Client: The target is a response regulatory domain-containing protein from Cytophagales: METKHVLMIDDDEDDFLLLQIAFQQHAPWLKLTWFESSDAFLSSRVWLHQPIHLFVFDLLIGENEPHWQADLRQQIGCEAVPMVIHSGSELAGNRDDMLDEGAVDFLVKPSTTDETRQVVERMLLHVA

The starting antibody Fv, numbered sequentially along each chain, is: VH: EVQLQQSGAEIVRSGASVKLSCAASGFGSTLVIVHWVKQRPEQGLEWIGWINPRSGSTAYAPKFQGKATMTADTSSNTAYLQLSRLTSEDTAVYFCNGKIVSDDGESSLYWGQGTTLTVSS VL: DVLMTQTPLSLPVSLGDQASISCRSSQSLLSRSGDTFLEWYLQKPGQSPKLLIYKVSDRYSGVPDRFSGSGSGTDFTLKISRVEAEDLGVYYCFQLGSDPYTFGGGTKLEIK

Computed backbone of the complex, before any changes:
Amino acid sequence: METKHVLMIDDDEDDFLLLQIAFQQHAPWLKLTWFESSDAFLSSRVWLHQPIHLFVFDLLIGENEPHWQADLRQQIGCEAVPMVIHSGSELAGNRDDMLDEGAVDFLVKPSTTDETRQVVERMLLHVA
Amino acid sequence: EVQLQQSGAEIVRSGASVKLSCAASGFGSTLVIVHWVKQRPEQGLEWIGWINPRSGSTAYAPKFQGKATMTADTSSNTAYLQLSRLTSEDTAVYFCNGKIVSDDGESSLYWGQGTTLTVSS
Amino acid sequence: DVLMTQTPLSLPVSLGDQASISCRSSQSLLSRSGDTFLEWYLQKPGQSPKLLIYKVSDRYSGVPDRFSGSGSGTDFTLKISRVEAEDLGVYYCFQLGSDPYTFGGGTKLEIK
């Protein structure tokens, strides 16, 4: 399998560590890179030098403005790169809003082993 | 040709302030993030900070807190560095470095040519 | 603040020699995702710095393959396999993994 690059922005490091373990178990060819904020990602220059095949964005990050996910992708010219929302809960308005803004999926952070596999499998559908 | 164009050399008296500029050229180009870097004569490079022109967010090295103020104007695609309460230690060349995304989706890393600031007593 | 220490300060060479420049950080630059954001720059006299290497070992577009970067944790090395006249100037390492971002003190590559 060719390595695919997944870019995660989430201010909770524990969510990153859990997803990284899940990738190691279910999709080891996915390289997960994590930033705690959109500005940390932008200043790192990783988006200049490395292909990104999937964005995984937390729904809410601290002081970020509404729609920050779509704005970030537009700002760096990555609108064609799929994004999934990875949230602690699924409120109906939030799911519909993010799908309307161009997310390809809305994924609730897993609490069981079976849910963990399902989250990774749904992400894989969009990495193609 | 896309490039970062910095403002011209400045000679300014001690105690005054100066505002340096860094503009992205090229129709449809967008300045995404800008780093400012200082280089004193016969010394190395110092990172001042970065600014995200779209959001106005900034980060500063502690040494430049209170000395430097970064701003940007998205309509002119220009980032600014203001230096206050100038002393001889502020005599340096100031560089901007940033990513420019063109309207065809291409992007690259660019450095401005540098602006020489001389602080006179 | 992460202190970046470069050695040597000056590196005299003959054209065609191999050159090796060291950069040491005061703390590990390894992120929790396994990334290391360490860059190498060349600044020629009267010019702006130019990026050579990013992420420790990845060559930037247009950089000749005689340049290579290596290292991990706190110890990093830039090698030039056969020095050419266009390679002369001052080399800087730069870390952008930890705020505030910091440059090394520089290494001048010059003719013996």

Consultant: Every structure and binding outcome here comes from prediction rather than measurement.

Client: Does light Asp35Ser/Phe94Tyr make this binder stickier?

Consultant: No, it is predicted to be far less sticky. Light Asp35 forms a salt bridge with target Lys31, which neutral serine cannot keep, while light Phe94 only grazes target Arg45. The lost charge is a plausible cause, but the variant has no reliable bound structure.

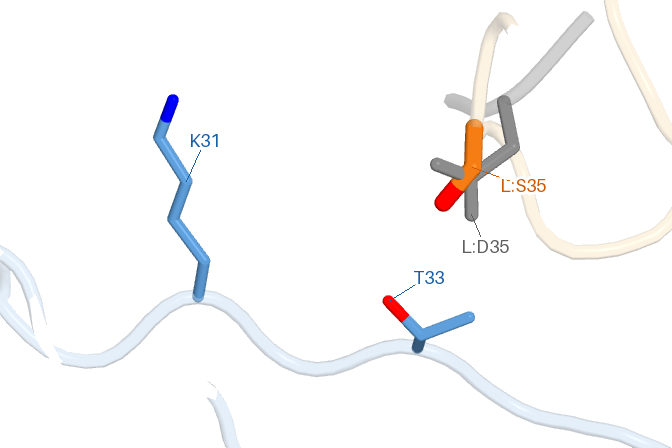
Light Asp35Ser near target Lys31 and Thr33, with the old side chain gray, the new one orange and target residues blue. These views use one predicted model apiece and draw its polar contacts as dashes; the discussion ignores those that don't recur across predictions.

Client: Might heavy His35Leu with light Asp35Tyr bind more poorly?

Consultant: Yes, far poorer binding is expected. The bridge to target Lys31 again loses its acid, and heavy His35, at the margin of target Ser43 and Arg45, turns nonpolar. The new contacts are uncertain. Suspicion of light position 35 grows, though neither variant isolates it.

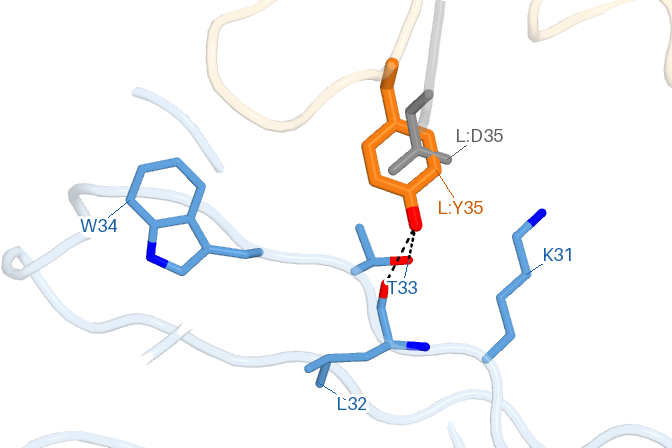
Light Asp35Tyr near target Lys31, Thr33 and Trp34.

Client: What is your best estimate for heavy Ser107Asp with light Arg32Tyr?

Consultant: It weakens binding greatly, by this estimate. Light Arg32 pairs with target Glu13, and tyrosine lacks the necessary positive charge. Heavy Ser107 skims target Leu48, a nonpolar neighbor that may not suit an acid. Without a dependable model of the complex, either could be responsible.

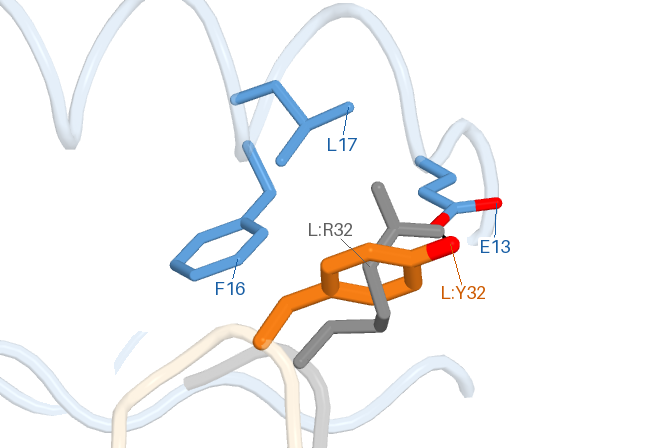
Light Arg32Tyr near target Glu13, Phe16 and Leu17.

Client: Does heavy Ser108Arg/Leu109Tyr weaken or strengthen binding?

Consultant: It weakens predicted binding. In CDR-H3, Leu109 rests against target Arg45 and Leu48, while heavy Ser108 hardly reaches that leucine. Tyrosine may fit less well, or the added arginine may repel target Arg45, but their placement is unresolved.

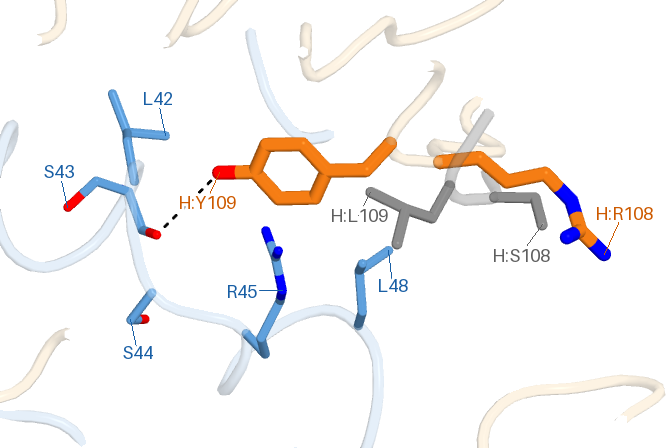
Heavy Ser108Arg/Leu109Tyr near target Arg45 and Leu48.

Client: Suppose we introduce heavy Asn52Thr with light Phe94Asn. What happens?

Consultant: Predicted binding decreases sharply. Heavy Asn52 hydrogen-bonds to target Asp39 and Gln75, and the shorter threonine may not reach them. Light position 94 also loses its ring near target Arg45. No trustworthy arrangement emerges to separate these explanations.

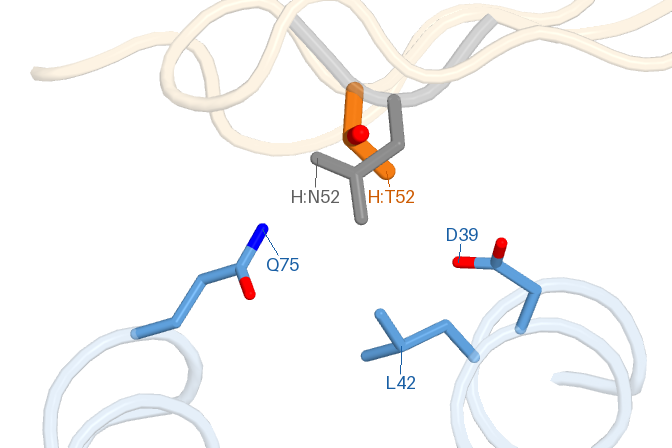
Heavy Asn52Thr, overlaid on the earlier design's pose, near target Asp39, Leu42 and Gln75.

Client: Does heavy Lys99Met with light Ser31Asp make the binder stickier?

Consultant: Yes, far stickier in the prediction, and this replaces the start as the working design. Heavy Lys99 lies against target Trp47 and Leu48; methionine keeps both and adds Arg45. An uncharged chain probably suits this greasy patch beside a positive residue. Heavy Ser107 also gains packing and a hydrogen bond with target Trp47, while light Leu96 loses its contact with target Arg45. Light position 31 has no consistent contact before or after, but could contribute indirectly.

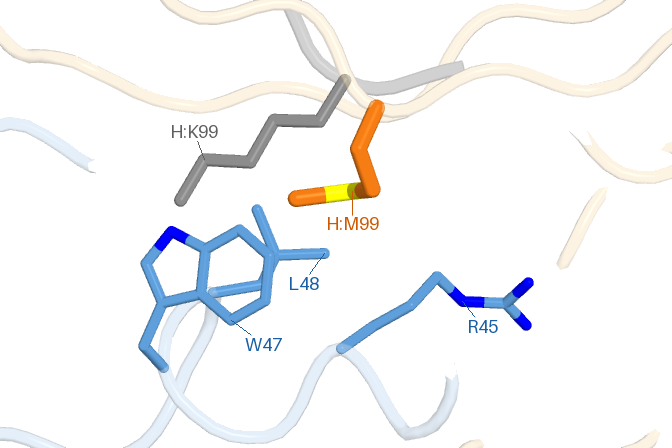
Heavy Lys99Met near target Arg45, Trp47 and Leu48.

Client: Might heavy Val101Pro/Gly105Leu bind more poorly?

Consultant: No, predicted binding is similar, and the working design stays. Proline meets target Ile76 as valine does, and leucine, like glycine, only brushes target Gly77. Light Leu96 regains target Arg45, perhaps offsetting the hydrogen bonds lost from heavy Ser107 to target Trp47 and from light Tyr41 to target Arg45.

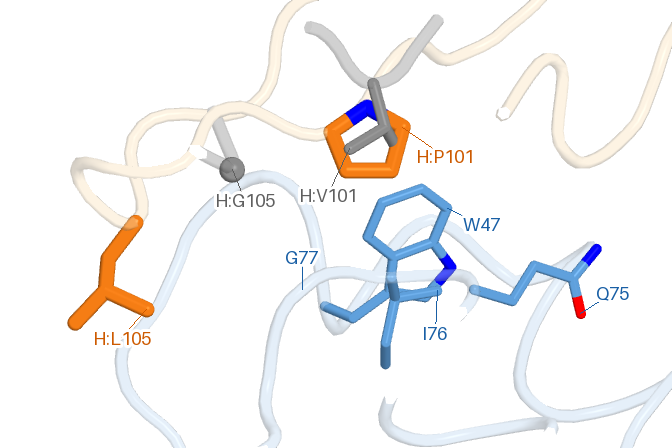
Heavy Val101Pro/Gly105Leu near target Trp47, Ile76 and Gly77.

Client: Could you estimate the effect of heavy Ser108Lys with light Glu39Arg?

Consultant: It weakens binding severely, by this estimate. Light Glu39 forms a salt bridge with target Arg45, so reversing its charge probably turns attraction into repulsion. Lysine adds another positive charge where serine just reaches target Leu48. The variant cannot be placed with confidence.

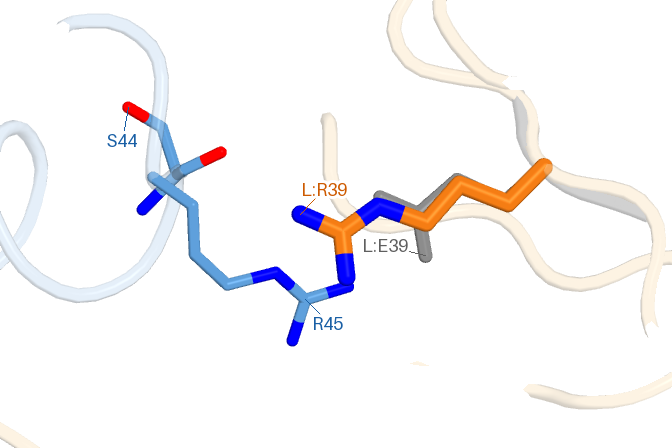
Light Glu39Arg, overlaid on the earlier design's pose, near target Ser44 and Arg45.

Client: Does heavy Ser55Arg with light Arg32Lys weaken or strengthen binding?

Consultant: It strengthens computed binding, and both substitutions join the working design. In CDR-H2, Ser55 scarcely meets target Asp39, whereas the long, positive arginine forms a salt bridge with it. Light Lys32 preserves arginine's packing and salt bridge with target Glu13 and its backbone hydrogen bond to target Gln20. The new bridge is the likelier explanation, though lysine may share the credit.

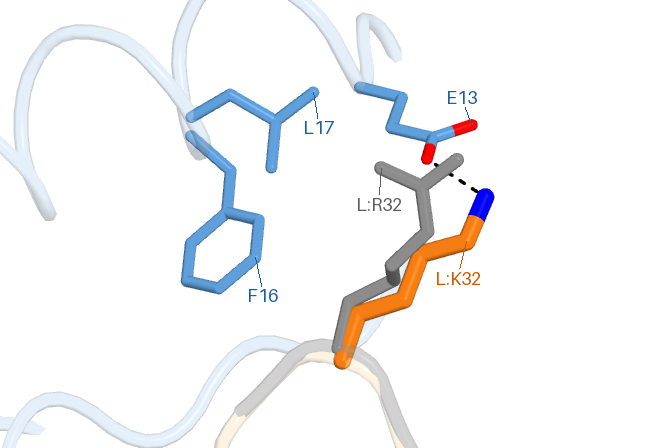
Light Arg32Lys near target Glu13, Phe16 and Leu17.

Client: What happens if we introduce heavy Val101Ile with light Lys32Arg?

Consultant: Predicted binding decreases. Isoleucine keeps valine's contact with target Ile76. The restored arginine still pairs with target Glu13 and adds Phe16, but the backbone bond to target Gln20 disappears. Arginine makes that bond in an earlier working design, so the contacts don't fully explain the drop.

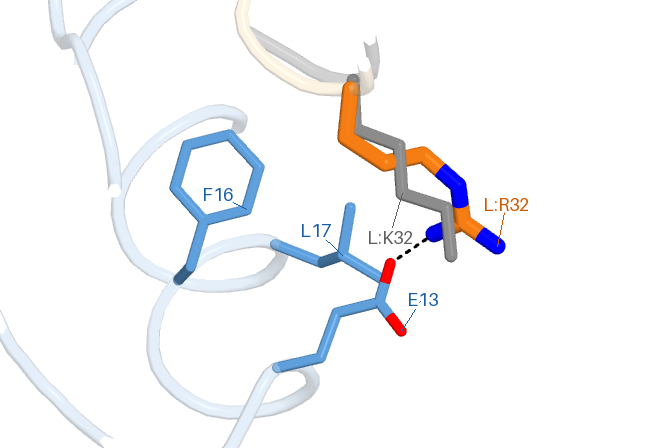
Light Lys32Arg near target Glu13, Phe16 and Leu17.

Client: Is the binder stickier with heavy Met99Val and light Lys55Leu?

Consultant: Yes, stickier as modelled, and both enter the working design. The smaller valine still contacts target Arg45, Trp47 and Leu48. Light position 55 gives up a hydrogen bond to target Gln50, leaving only slight contact there and with His49, while light Phe37 gains target Ser44. A compact side chain or less positive charge may let the surfaces settle together, but neither substitution is tested alone.

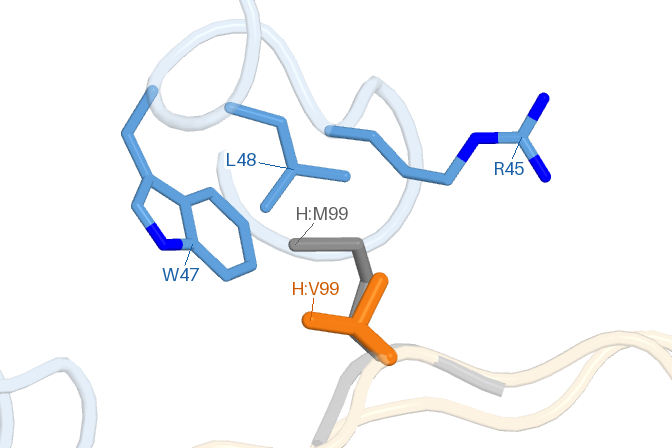
Heavy Met99Val near target Arg45, Trp47 and Leu48.

Client: Might heavy Gly105His/Ser108Trp be expected to bind more poorly?

Consultant: No, similar binding is expected, and neither is kept. Histidine sits more firmly against target Gly77 than glycine does, while tryptophan, like serine, only skims target Leu48. Both positions seem to tolerate bulk, so size alone at heavy 108 is unlikely to explain the earlier losses.

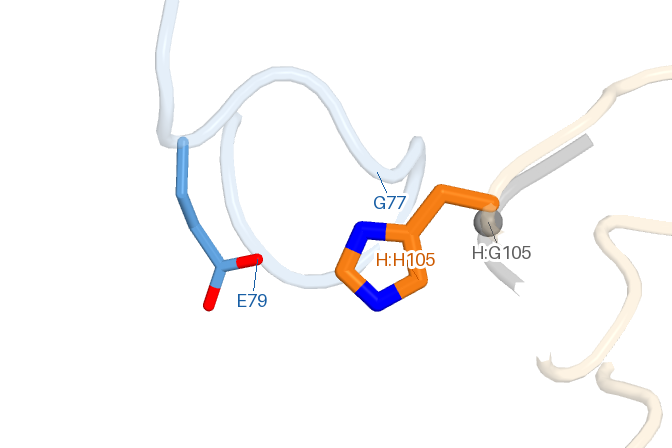
Heavy Gly105His near target Gly77 and Glu79.

Client: What is your estimate for heavy Val101Leu with light Tyr101Glu?

Consultant: It preserves binding, by this estimate, and the working design is unchanged. Leucine keeps target Ile76 and adds Gly77, but glutamate loses tyrosine's hydrogen bond and packing with target Ser43. Elsewhere, the heavy chain gains hydrogen bonds to target Gln74 and Gln75 and gives up some contacts with Leu42, Ser43 and Trp47. These changes may cancel.

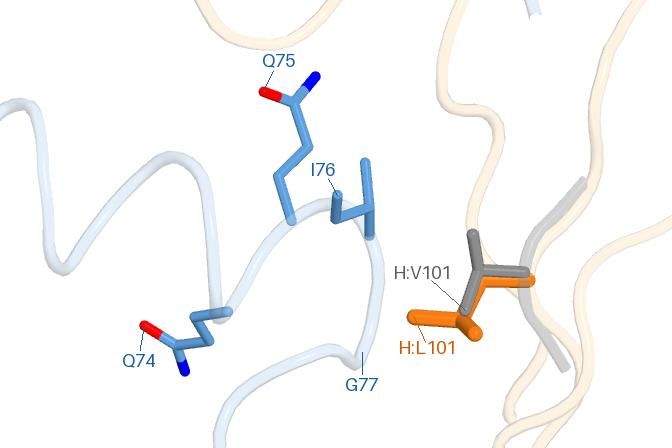
Heavy Val101Leu near target Gln75, Ile76 and Gly77.

Client: Does light Gly34Arg/Tyr54Arg weaken or strengthen binding?

Consultant: It weakens modelled binding. Light position 54, in the framework, still meets target His49, though without an aromatic ring. Light position 34 shifts its faint contact from target Lys31 to Gln20, and neighboring light Ser33 loses hydrogen bonds to target Lys31 and the Trp34 backbone. Replacing flexible glycine may distort CDR-L1, although the lost ring could also matter.

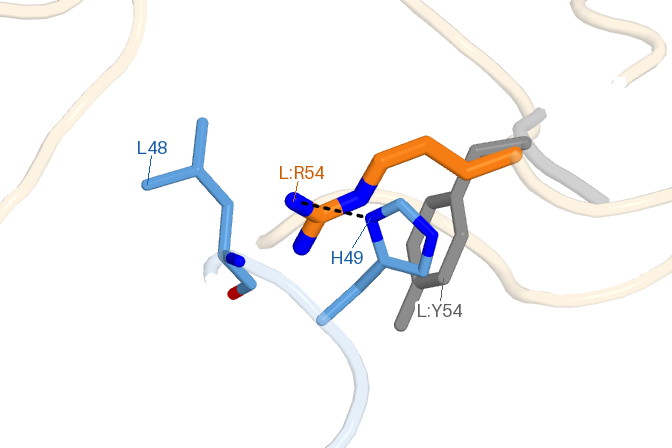
Light Tyr54Arg near target Leu48 and His49.

Client: Which design comes out best overall?

Consultant: The one with heavy Ser55Arg/Lys99Val and light Ser31Asp/Arg32Lys/Lys55Leu. Its interface is confidently modelled, and it is predicted to bind far better than the start: VH: EVQLQQSGAEIVRSGASVKLSCAASGFGSTLVIVHWVKQRPEQGLEWIGWINPRRGSTAYAPKFQGKATMTADTSSNTAYLQLSRLTSEDTAVYFCNGVIVSDDGESSLYWGQGTTLTVSS VL: DVLMTQTPLSLPVSLGDQASISCRSSQSLLDKSGDTFLEWYLQKPGQSPKLLIYLVSDRYSGVPDRFSGSGSGTDFTLKISRVEAEDLGVYYCFQLGSDPYTFGGGTKLEIK

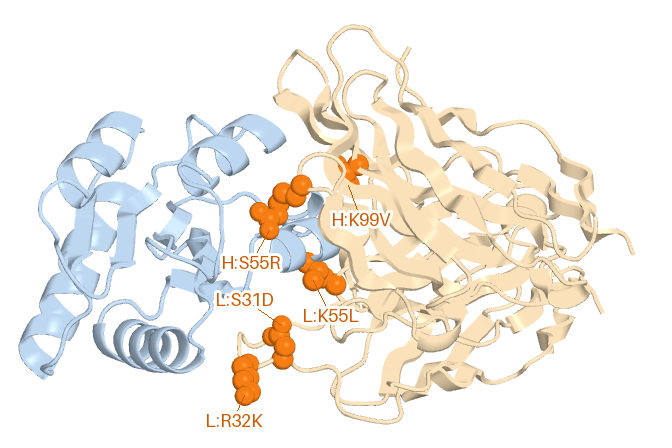
The final complex, with the target pale blue, the binder pale orange and side chains that differ from the start as orange spheres.

Client: What does this target want from a binder?

Consultant: The predictions favor nonpolar contact with target Arg45, Trp47 and Leu48, from valine or methionine at heavy 99 and leucine at heavy 109. The charged end of target Arg45 is met by acidic light Glu39, with hydrogen bonds from light Tyr41 and heavy Asn97.

Around that center, they favor complementary charges: heavy Arg55 for target Asp39, supported by heavy Asn52 and Ser57; heavy Arg54 for target Asp71; light Lys32 for target Glu13; and light Asp35 for target Lys31. Aromatic light Phe37 covers target Phe35, Ser44 and Val46, while light Tyr54 and Tyr60 meet target His49.

Extra bulk at heavy 101, 105 or 108 brings no evident gain. Because the substitutions come in pairs, individual roles remain inferences, but the predictions argue against removing salt bridges, disturbing the hydrogen bonds of CDR-L1 or heavy Asn52, and placing positive charge near target Arg45.